# Design review: an antibody Fv against DsbD

## The starting design and its footprint

The starting design is an antibody Fv set against an exposed loop and the neighbouring helices of its target, a sequence from the thiol:disulfide interchange protein DsbD of Pseudomonadota.

Target sequence: MTQQTLDVTGLKCPLPILRAKKALAALETGDELTVLATDAGAPDDFAAFCKQTGHALLASETLDGGVFKLVLKHK

Starting design: VH: QVQLVQSGAEVKKPGASVKVSCKAFGYTFTDLAMHWVRQAPGQGLEWVGWIIPDIGFTKYAQKFQGRVTMTRDTSISTAYMELSRLRSDDTAVYYCARLVWPDYYSVKLVWGQGTMVTVSS VL: DIQMTQSPSSVSASVGDRVTIACRASQDISNYFNWYQQRPGKAPQLLIYAASNLDSGVPSRFSGSGSGTDFTLTINSLQPEDFATYYCQQYFSSPHTFGGGTKLEIK

The predicted pose of the binder on its target:
Amino acid sequence: MTQQTLDVTGLKCPLPILRAKKALAALETGDELTVLATDAGAPDDFAAFCKQTGHALLASETLDGGVFKLVLKHK
Amino acid sequence: QVQLVQSGAEVKKPGASVKVSCKAFGYTFTDLAMHWVRQAPGQGLEWVGWIIPDIGFTKYAQKFQGRVTMTRDTSISTAYMELSRLRSDDTAVYYCARLVWPDYYSVKLVWGQGTMVTVSS
Amino acid sequence: DIQMTQSPSSVSASVGDRVTIACRASQDISNYFNWYQQRPGKAPQLLIYAASNLDSGVPSRFSGSGSGTDFTLTINSLQPEDFATYYCQQYFSSPHTFGGGTKLEIK
């Protein structure tokens, strides 16, 4: 199992999704991607992204400073 | 070298649907988001939504939610926007526009030629 | 939604003049902001991205400035091809919104 972190803080819709899509393409089934984002829409966008693609959304947290932490598991 | 070529003008009656196509040339269609923007005659620009062609992920402006559907056919590098239950105030030029990243944080749009949709009784 | 307010809505000017167009955002959008030019009957074309960067092939008589809420497009020494409508755009948040446009007309 590979775990990778993707920092997309400061990026706005749809860039966080595009970057996550690219990062996941380099991963295998069961690998995890942690996404750090500040776009206000990111939690909802990533939930919808995982539902549409079949990737699992393992965690969705709001950290101090308005940073969202989203943990995805590759399908 | 990058081109977006849209389908031709449409005339529709109220209540009908229209589907506009946008064929992409000169870049990898699946790598970038495609936006749709409309402009009523003599008016400004209004964002309709976007699609990520690779995965079909869409986001629509709230105003169009429930009436617009954005799709694509990646085998022919073509994006589609369908607008249903047309009204006379949907009369506009509809543009597709691809997303471009000139640098890490920046986003800009490069536009197709536009498709005139006229809705009249 | 973030409102983008352009002023003036129209301006008449002569070739050789200097023109300034303003755009104001309803909240701080940093530099998540572009300027587009639209000639009659044509699609919009990018002039300036990230508030101040000229797009490739755009003449140096165009410049953009501002950050936060107040943005300015300046055209030094107007040319005949500059008579068009200019739109600002924010992409700080969805929906991405445009200003109402500024029509630049020949005097």

Every structure and ranking here comes from prediction, and none reflects a measured affinity. Numbering runs sequentially along each chain, and binder residues are marked VH or VL.

CDR-H2 covers the helices. VH I52 lies against target I17, L18 and K21, while VH I55 and VH F57 share the patch around target F49. Salt bridges join VH D54 to target K21 and VH K59 to target D45.

The target loop leading into L15 meets both chains. VH W50 and VH L99 rest on target P14, VH W101 and VH V107 on target L15, and VH Y104 and VH Y105 on target L11. VL Y32 and VL F92 flank target K12. Each variant is built on, and compared with, the best design so far, called the incumbent.

## CDR-H2 and the residues around the target loop

VH F57Y ranks worse than the starting design, which remains the incumbent. The phenylalanine lies among target I17, D45, A48, F49 and Q52, and the tyrosine variant cannot be placed reliably. Since the edit adds only a hydroxyl, this partly hydrophobic patch may lack the room or a suitable partner for that group.

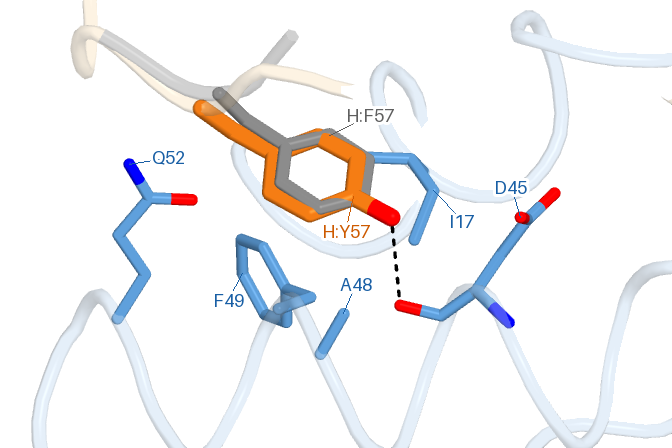
VH F57Y beside target I17, D45, A48, F49 and Q52, with the old side chain in gray, the new one in orange and target residues in blue. Here and below, any dashes link polar atoms that lie close in one sampled model; the description keeps to bonds found in a majority of the models.

VH W101Q with VH V107Q outperforms the starting design in silico and becomes the incumbent. VH Q101 gives up the tryptophan's packing on target L15 and L18, while VH Q107 trades the valine's contact with target L15 for hydrogen bonds to the backbone of target K12 and C13. Elsewhere, VH A33 replaces VH L99 against target P14, VH K59 adds packing on target D45, and VH Y104 loses its bond to the target D7 backbone. The new backbone bonds plausibly outweigh the losses, although neither edit can be credited alone.

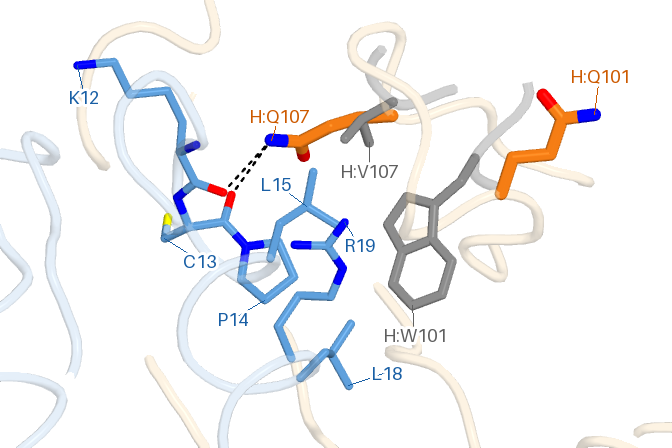
VH V107Q and VH W101Q with target K12, C13, P14, L15, L18 and R19.

VH A33W is expected to hurt badly and is not kept. The alanine's methyl group sits directly against target P14, and the model finds no dependable arrangement with tryptophan there. An indole probably needs much more space than this spot offers.

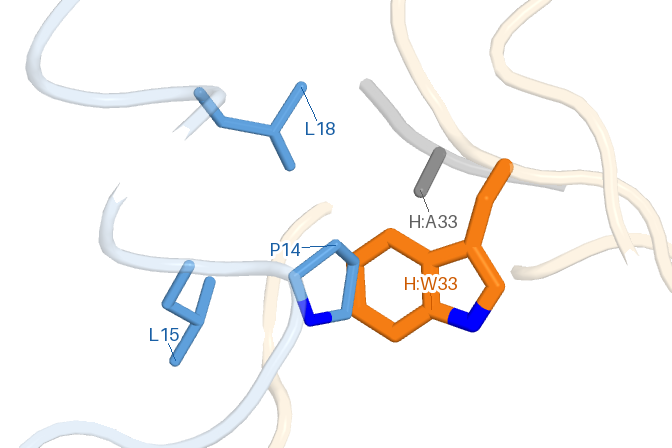
VH A33W near target P14, L15 and L18.

VH Y105R with VL F92G ranks about level with the incumbent, which stays. VH Y105 only grazes target G10, and the arginine finds no lasting partner. Glycine at VL 92 loses most of the packing on target K12, while VL H96 gains a hydrogen bond to the target C13 backbone. Either these aromatic rings contribute little, or the gains and losses cancel.

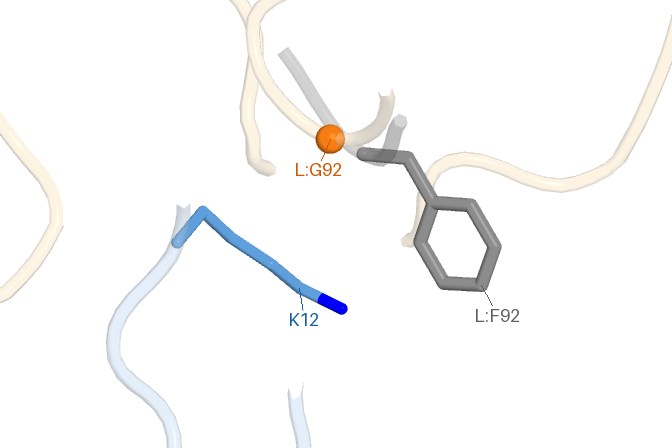
VL F92G beside target K12.

For VH A33S with VL Y32R, the predicted effect is strongly negative, and both edits are dropped. In the incumbent, VH A33 touches target P14, and VL Y32 bonds to the target G10 backbone while lying along target K12. The variant has no trustworthy pose. Arginine might repel the lysine, and serine might suit the nonpolar proline poorly, but the two effects cannot be separated.

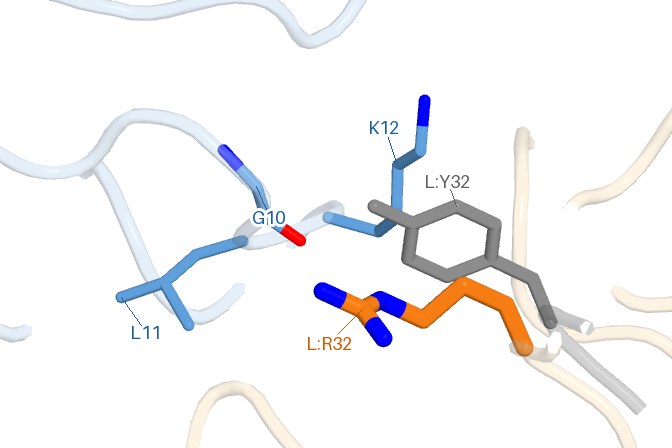
VL Y32R, laid onto the earlier design's pose, with target G10, L11 and K12.

## In and around CDR-H2

VH F57L ranks far better and becomes the incumbent. Leucine keeps the contacts with target A48, F49 and Q52 and releases target I17 and D45. The VH I55 backbone gains a hydrogen bond to target Q52, VH P102 meets target L15, and VH A33 eases away from target P14. A smaller hydrophobic side chain may let CDR-H2 settle more comfortably, which also fits the poorer showing of tyrosine. Touching more of the target does not necessarily make a residue a better fit.

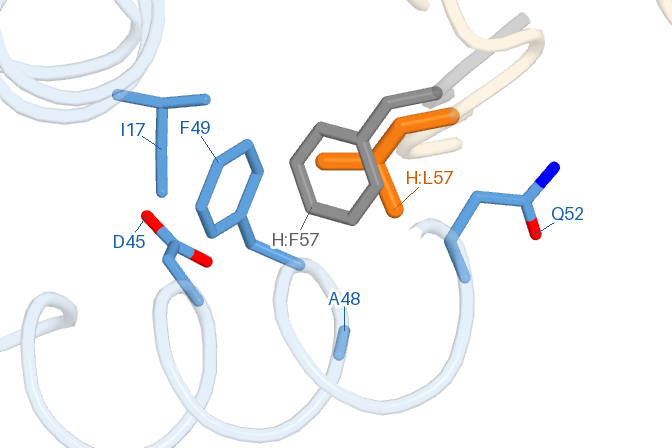
VH F57L among target I17, D45, A48, F49 and Q52.

VH G56A with VL F92V underperforms in silico, leaving the incumbent in place. VH 56 brushes target Q52 with either residue, and valine at VL 92 still lies against target K12. These contacts do not explain the decline.

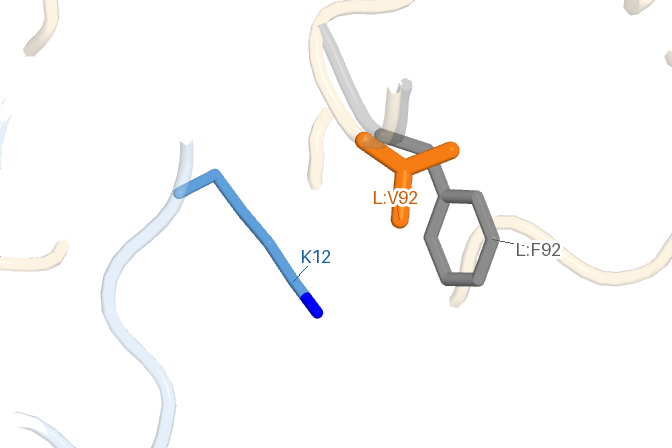
VL F92V next to target K12.

VH A33W with VH W50V is much less likely to bind, by the model, and is set aside. In the incumbent, VH W50 covers target C13 and P14, and VH A33 lightly touches target P14 and L18. The variant's geometry is uncertain. Shrinking VH 50 does not rescue tryptophan at VH 33, and it may also remove a useful aromatic face from the proline.

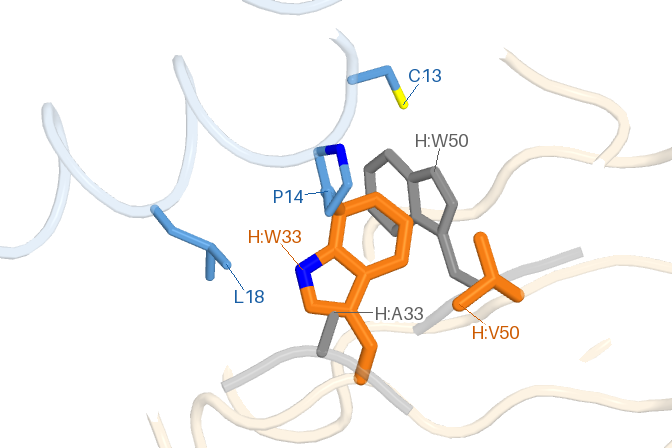
VH A33W and VH W50V with target C13, P14 and L18.

VH I52R ranks far worse and is not carried forward. Isoleucine nestles against target I17, L18 and K21, whereas the arginine variant yields no reliable placement. A long, positively charged side chain is probably a poor match for a hydrophobic surface bordered by lysine.

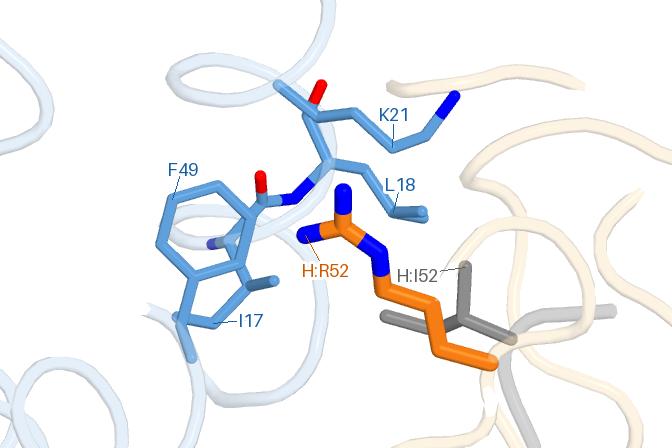
VH I52R, laid onto the earlier design's pose, with target I17, L18, K21 and F49.

## CDR-H3 and the edges of the site

VH Q107V with VL Y32W is expected to hurt considerably, so the incumbent stands. Valine keeps the contact with target L15 that the glutamine makes in this incumbent, but cannot bond to the backbone of target K12 and C13. Tryptophan packs against target L11, K12 and L15 but loses the tyrosine's bond to the target G10 backbone. New contacts from VH L99 to target P14 and from VH Q101 to target L15 and R19 do not compensate. Both edits remove hydrogen bonds to the loop's backbone, suggesting that packing alone is a poor substitute.

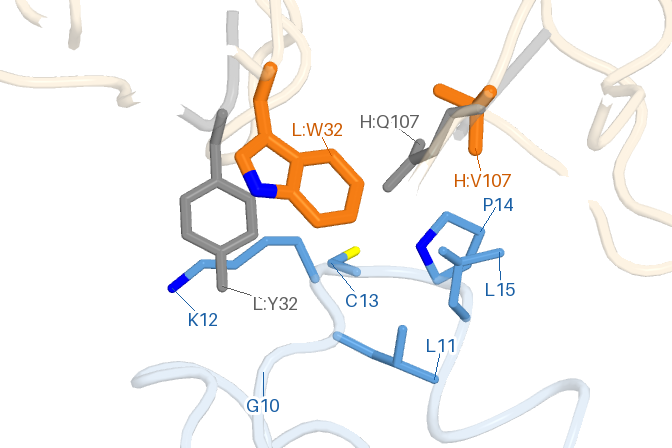
VL Y32W and VH Q107V along target G10 through L15.

VH Y105W leaves the ranking essentially unchanged, and tyrosine is retained. Its glancing contact with target G10 gives way to no persistent contact at all. As with the earlier arginine, the position appears tolerant because it is hardly engaged.

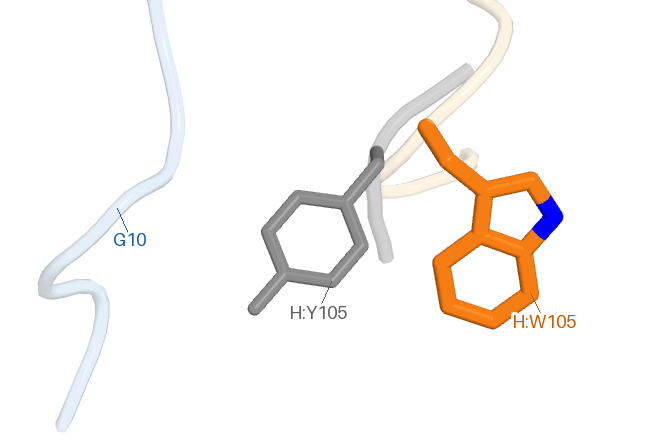
VH Y105W near target G10.

The predicted effect of VH K59Y is negative, and lysine stays. The salt bridge to target D45 disappears, and tyrosine makes no stable contact in return. Losing that charge pair is the likely cost.

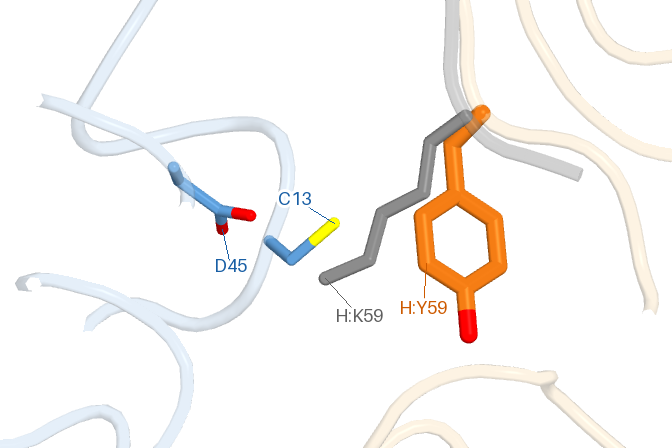
VH K59Y with target C13 and D45.

VH Y104F underperforms the incumbent in silico and is dropped. Tyrosine rests on target L11, while phenylalanine only skims target L15. The hydroxyl may help position the ring, although it has no steady hydrogen bond to the target in this incumbent.

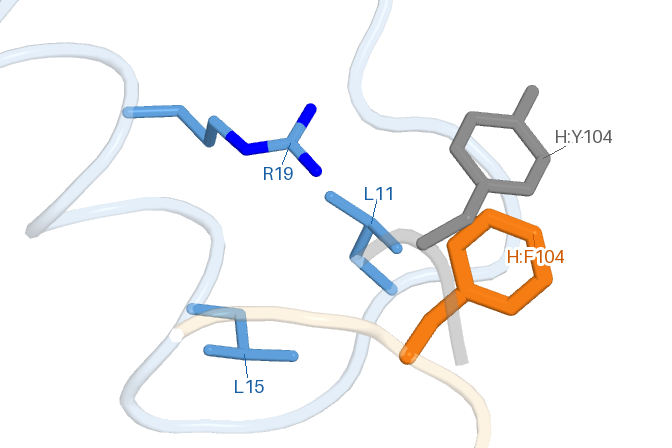
VH Y104F with target L11, L15 and R19.

## The target's loop backbone and Q52 patch

VH Q107K with VL F33L ranks far worse, and neither edit is kept. VH Q107 bonds to the backbone of target K12 and C13, while VL F33 has no regular contact with the target. The model cannot settle on a pose for the variant. Lysine may bury a charge where a neutral amide fits, or the VL edit may disturb the support for neighbouring VL Y32.

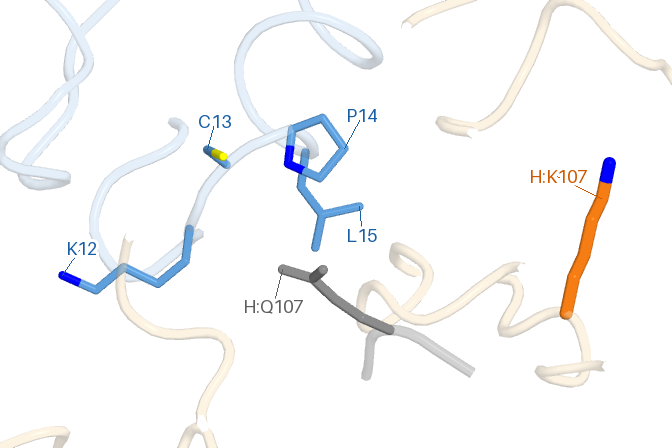
VH Q107K, laid onto the earlier design's pose, with target K12, C13, P14 and L15.

VH L57N with VH Q101F is less likely to bind, by the model, so the incumbent holds. Asparagine still reaches target F49 and Q52 but loses target A48, and neither residue at VH 101 engages the target steadily. A polar amide may suit the helical patch less well than leucine, though the paired edit leaves the cause open.

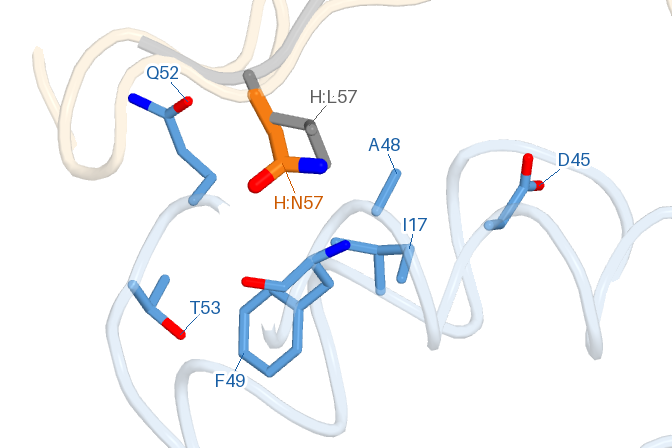
VH L57N among target I17, D45, A48, F49, Q52 and T53.

VH G56L is predicted to be roughly neutral and is not adopted. A faint contact with target Q52 becomes a hydrogen bond from the leucine's backbone, while VH P102 loses its packing on target L15. The position seems to have room for a side chain without profiting from one.

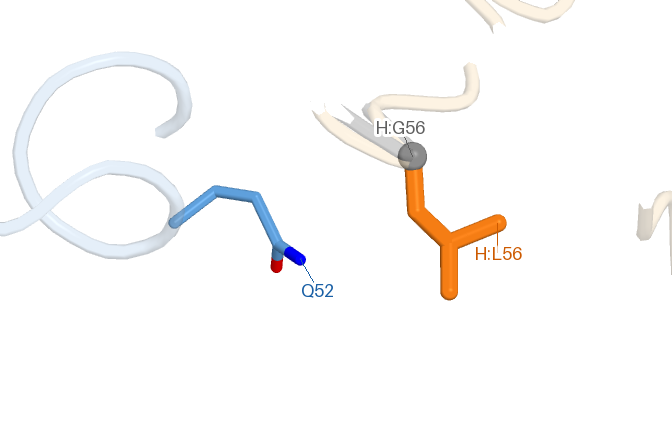
VH G56L beside target Q52.

VH Q107Y is expected to help greatly and gives the new incumbent. Tyrosine keeps the hydrogen bond to the target C13 backbone, gives up the one to target K12, and packs across target K12, C13 and L15. VH L99 gains contact with target P14 and L15, and VH I52 with target P14. In exchange, VH W50 releases target C13, VH I52 releases target K21, and VH P102 releases target L15. Tyrosine plausibly succeeds by combining a backbone hydrogen bond, which valine cannot offer, with a broader packing surface than glutamine's.

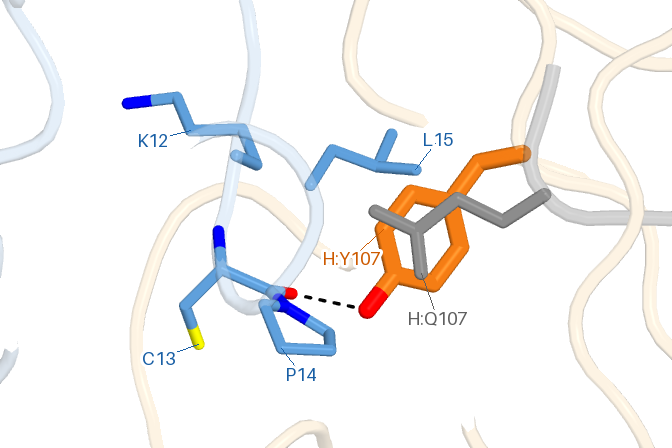
VH Q107Y against target K12, C13, P14 and L15.

## The whole interface

The best design carries VH F57L, VH W101Q and VH V107Y relative to the start, with VL unchanged. It ranks far better than the starting design, and its interface is predicted with confidence.

Final design: VH: QVQLVQSGAEVKKPGASVKVSCKAFGYTFTDLAMHWVRQAPGQGLEWVGWIIPDIGLTKYAQKFQGRVTMTRDTSISTAYMELSRLRSDDTAVYYCARLVQPDYYSYKLVWGQGTMVTVSS VL: DIQMTQSPSSVSASVGDRVTIACRASQDISNYFNWYQQRPGKAPQLLIYAASNLDSGVPSRFSGSGSGTDFTLTINSLQPEDFATYYCQQYFSSPHTFGGGTKLEIK

In this model, VH Q101 touches target L15 and bonds to target R19, and VH Y104 bonds to the backbone of target D7 and T9. VL Y32, VL Y91 and VL F92 gather around target K12.

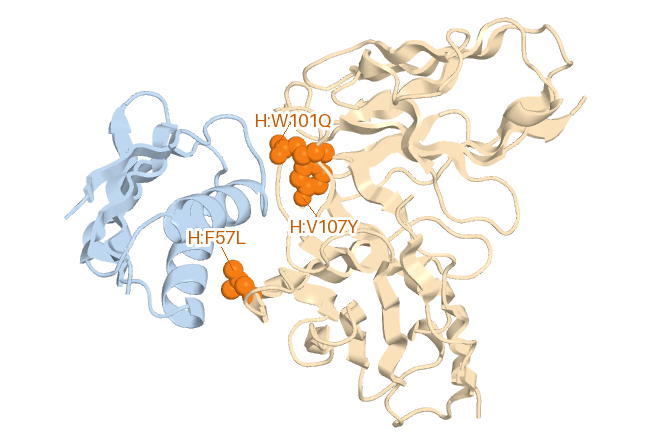
The whole final complex, with the target in pale blue, the binder in pale orange and the side chains that differ from the start as orange spheres.

Along the target loop from G10 to L15, the predictions favor side chains that both pack and hydrogen-bond to exposed backbone. Tyrosine at VH 107 is the clearest case, and tyrosine also outranks phenylalanine at VH 104. Keeping VL Y32, VH W50 and VH Q101 is consistent with the rankings, although those positions change only alongside other edits.

On the helices, the predictions favor medium-sized aliphatic residues, leucine at VH 57 and isoleucine at VH 52, with VH K59 paired to target D45. The salt bridge from VH D54 to target K21 is present in both the starting and final models but is untested. VH 56 and VH 105 tolerate some change with no evident gain.

The predictions argue against bulk at VH 33, aromatic rings at VH 57 and arginine at VH 52. Less certainly, they also disfavor positive charge at VH 107 or VL 32, and edits that leave those positions without a hydrogen bond to the target loop's backbone.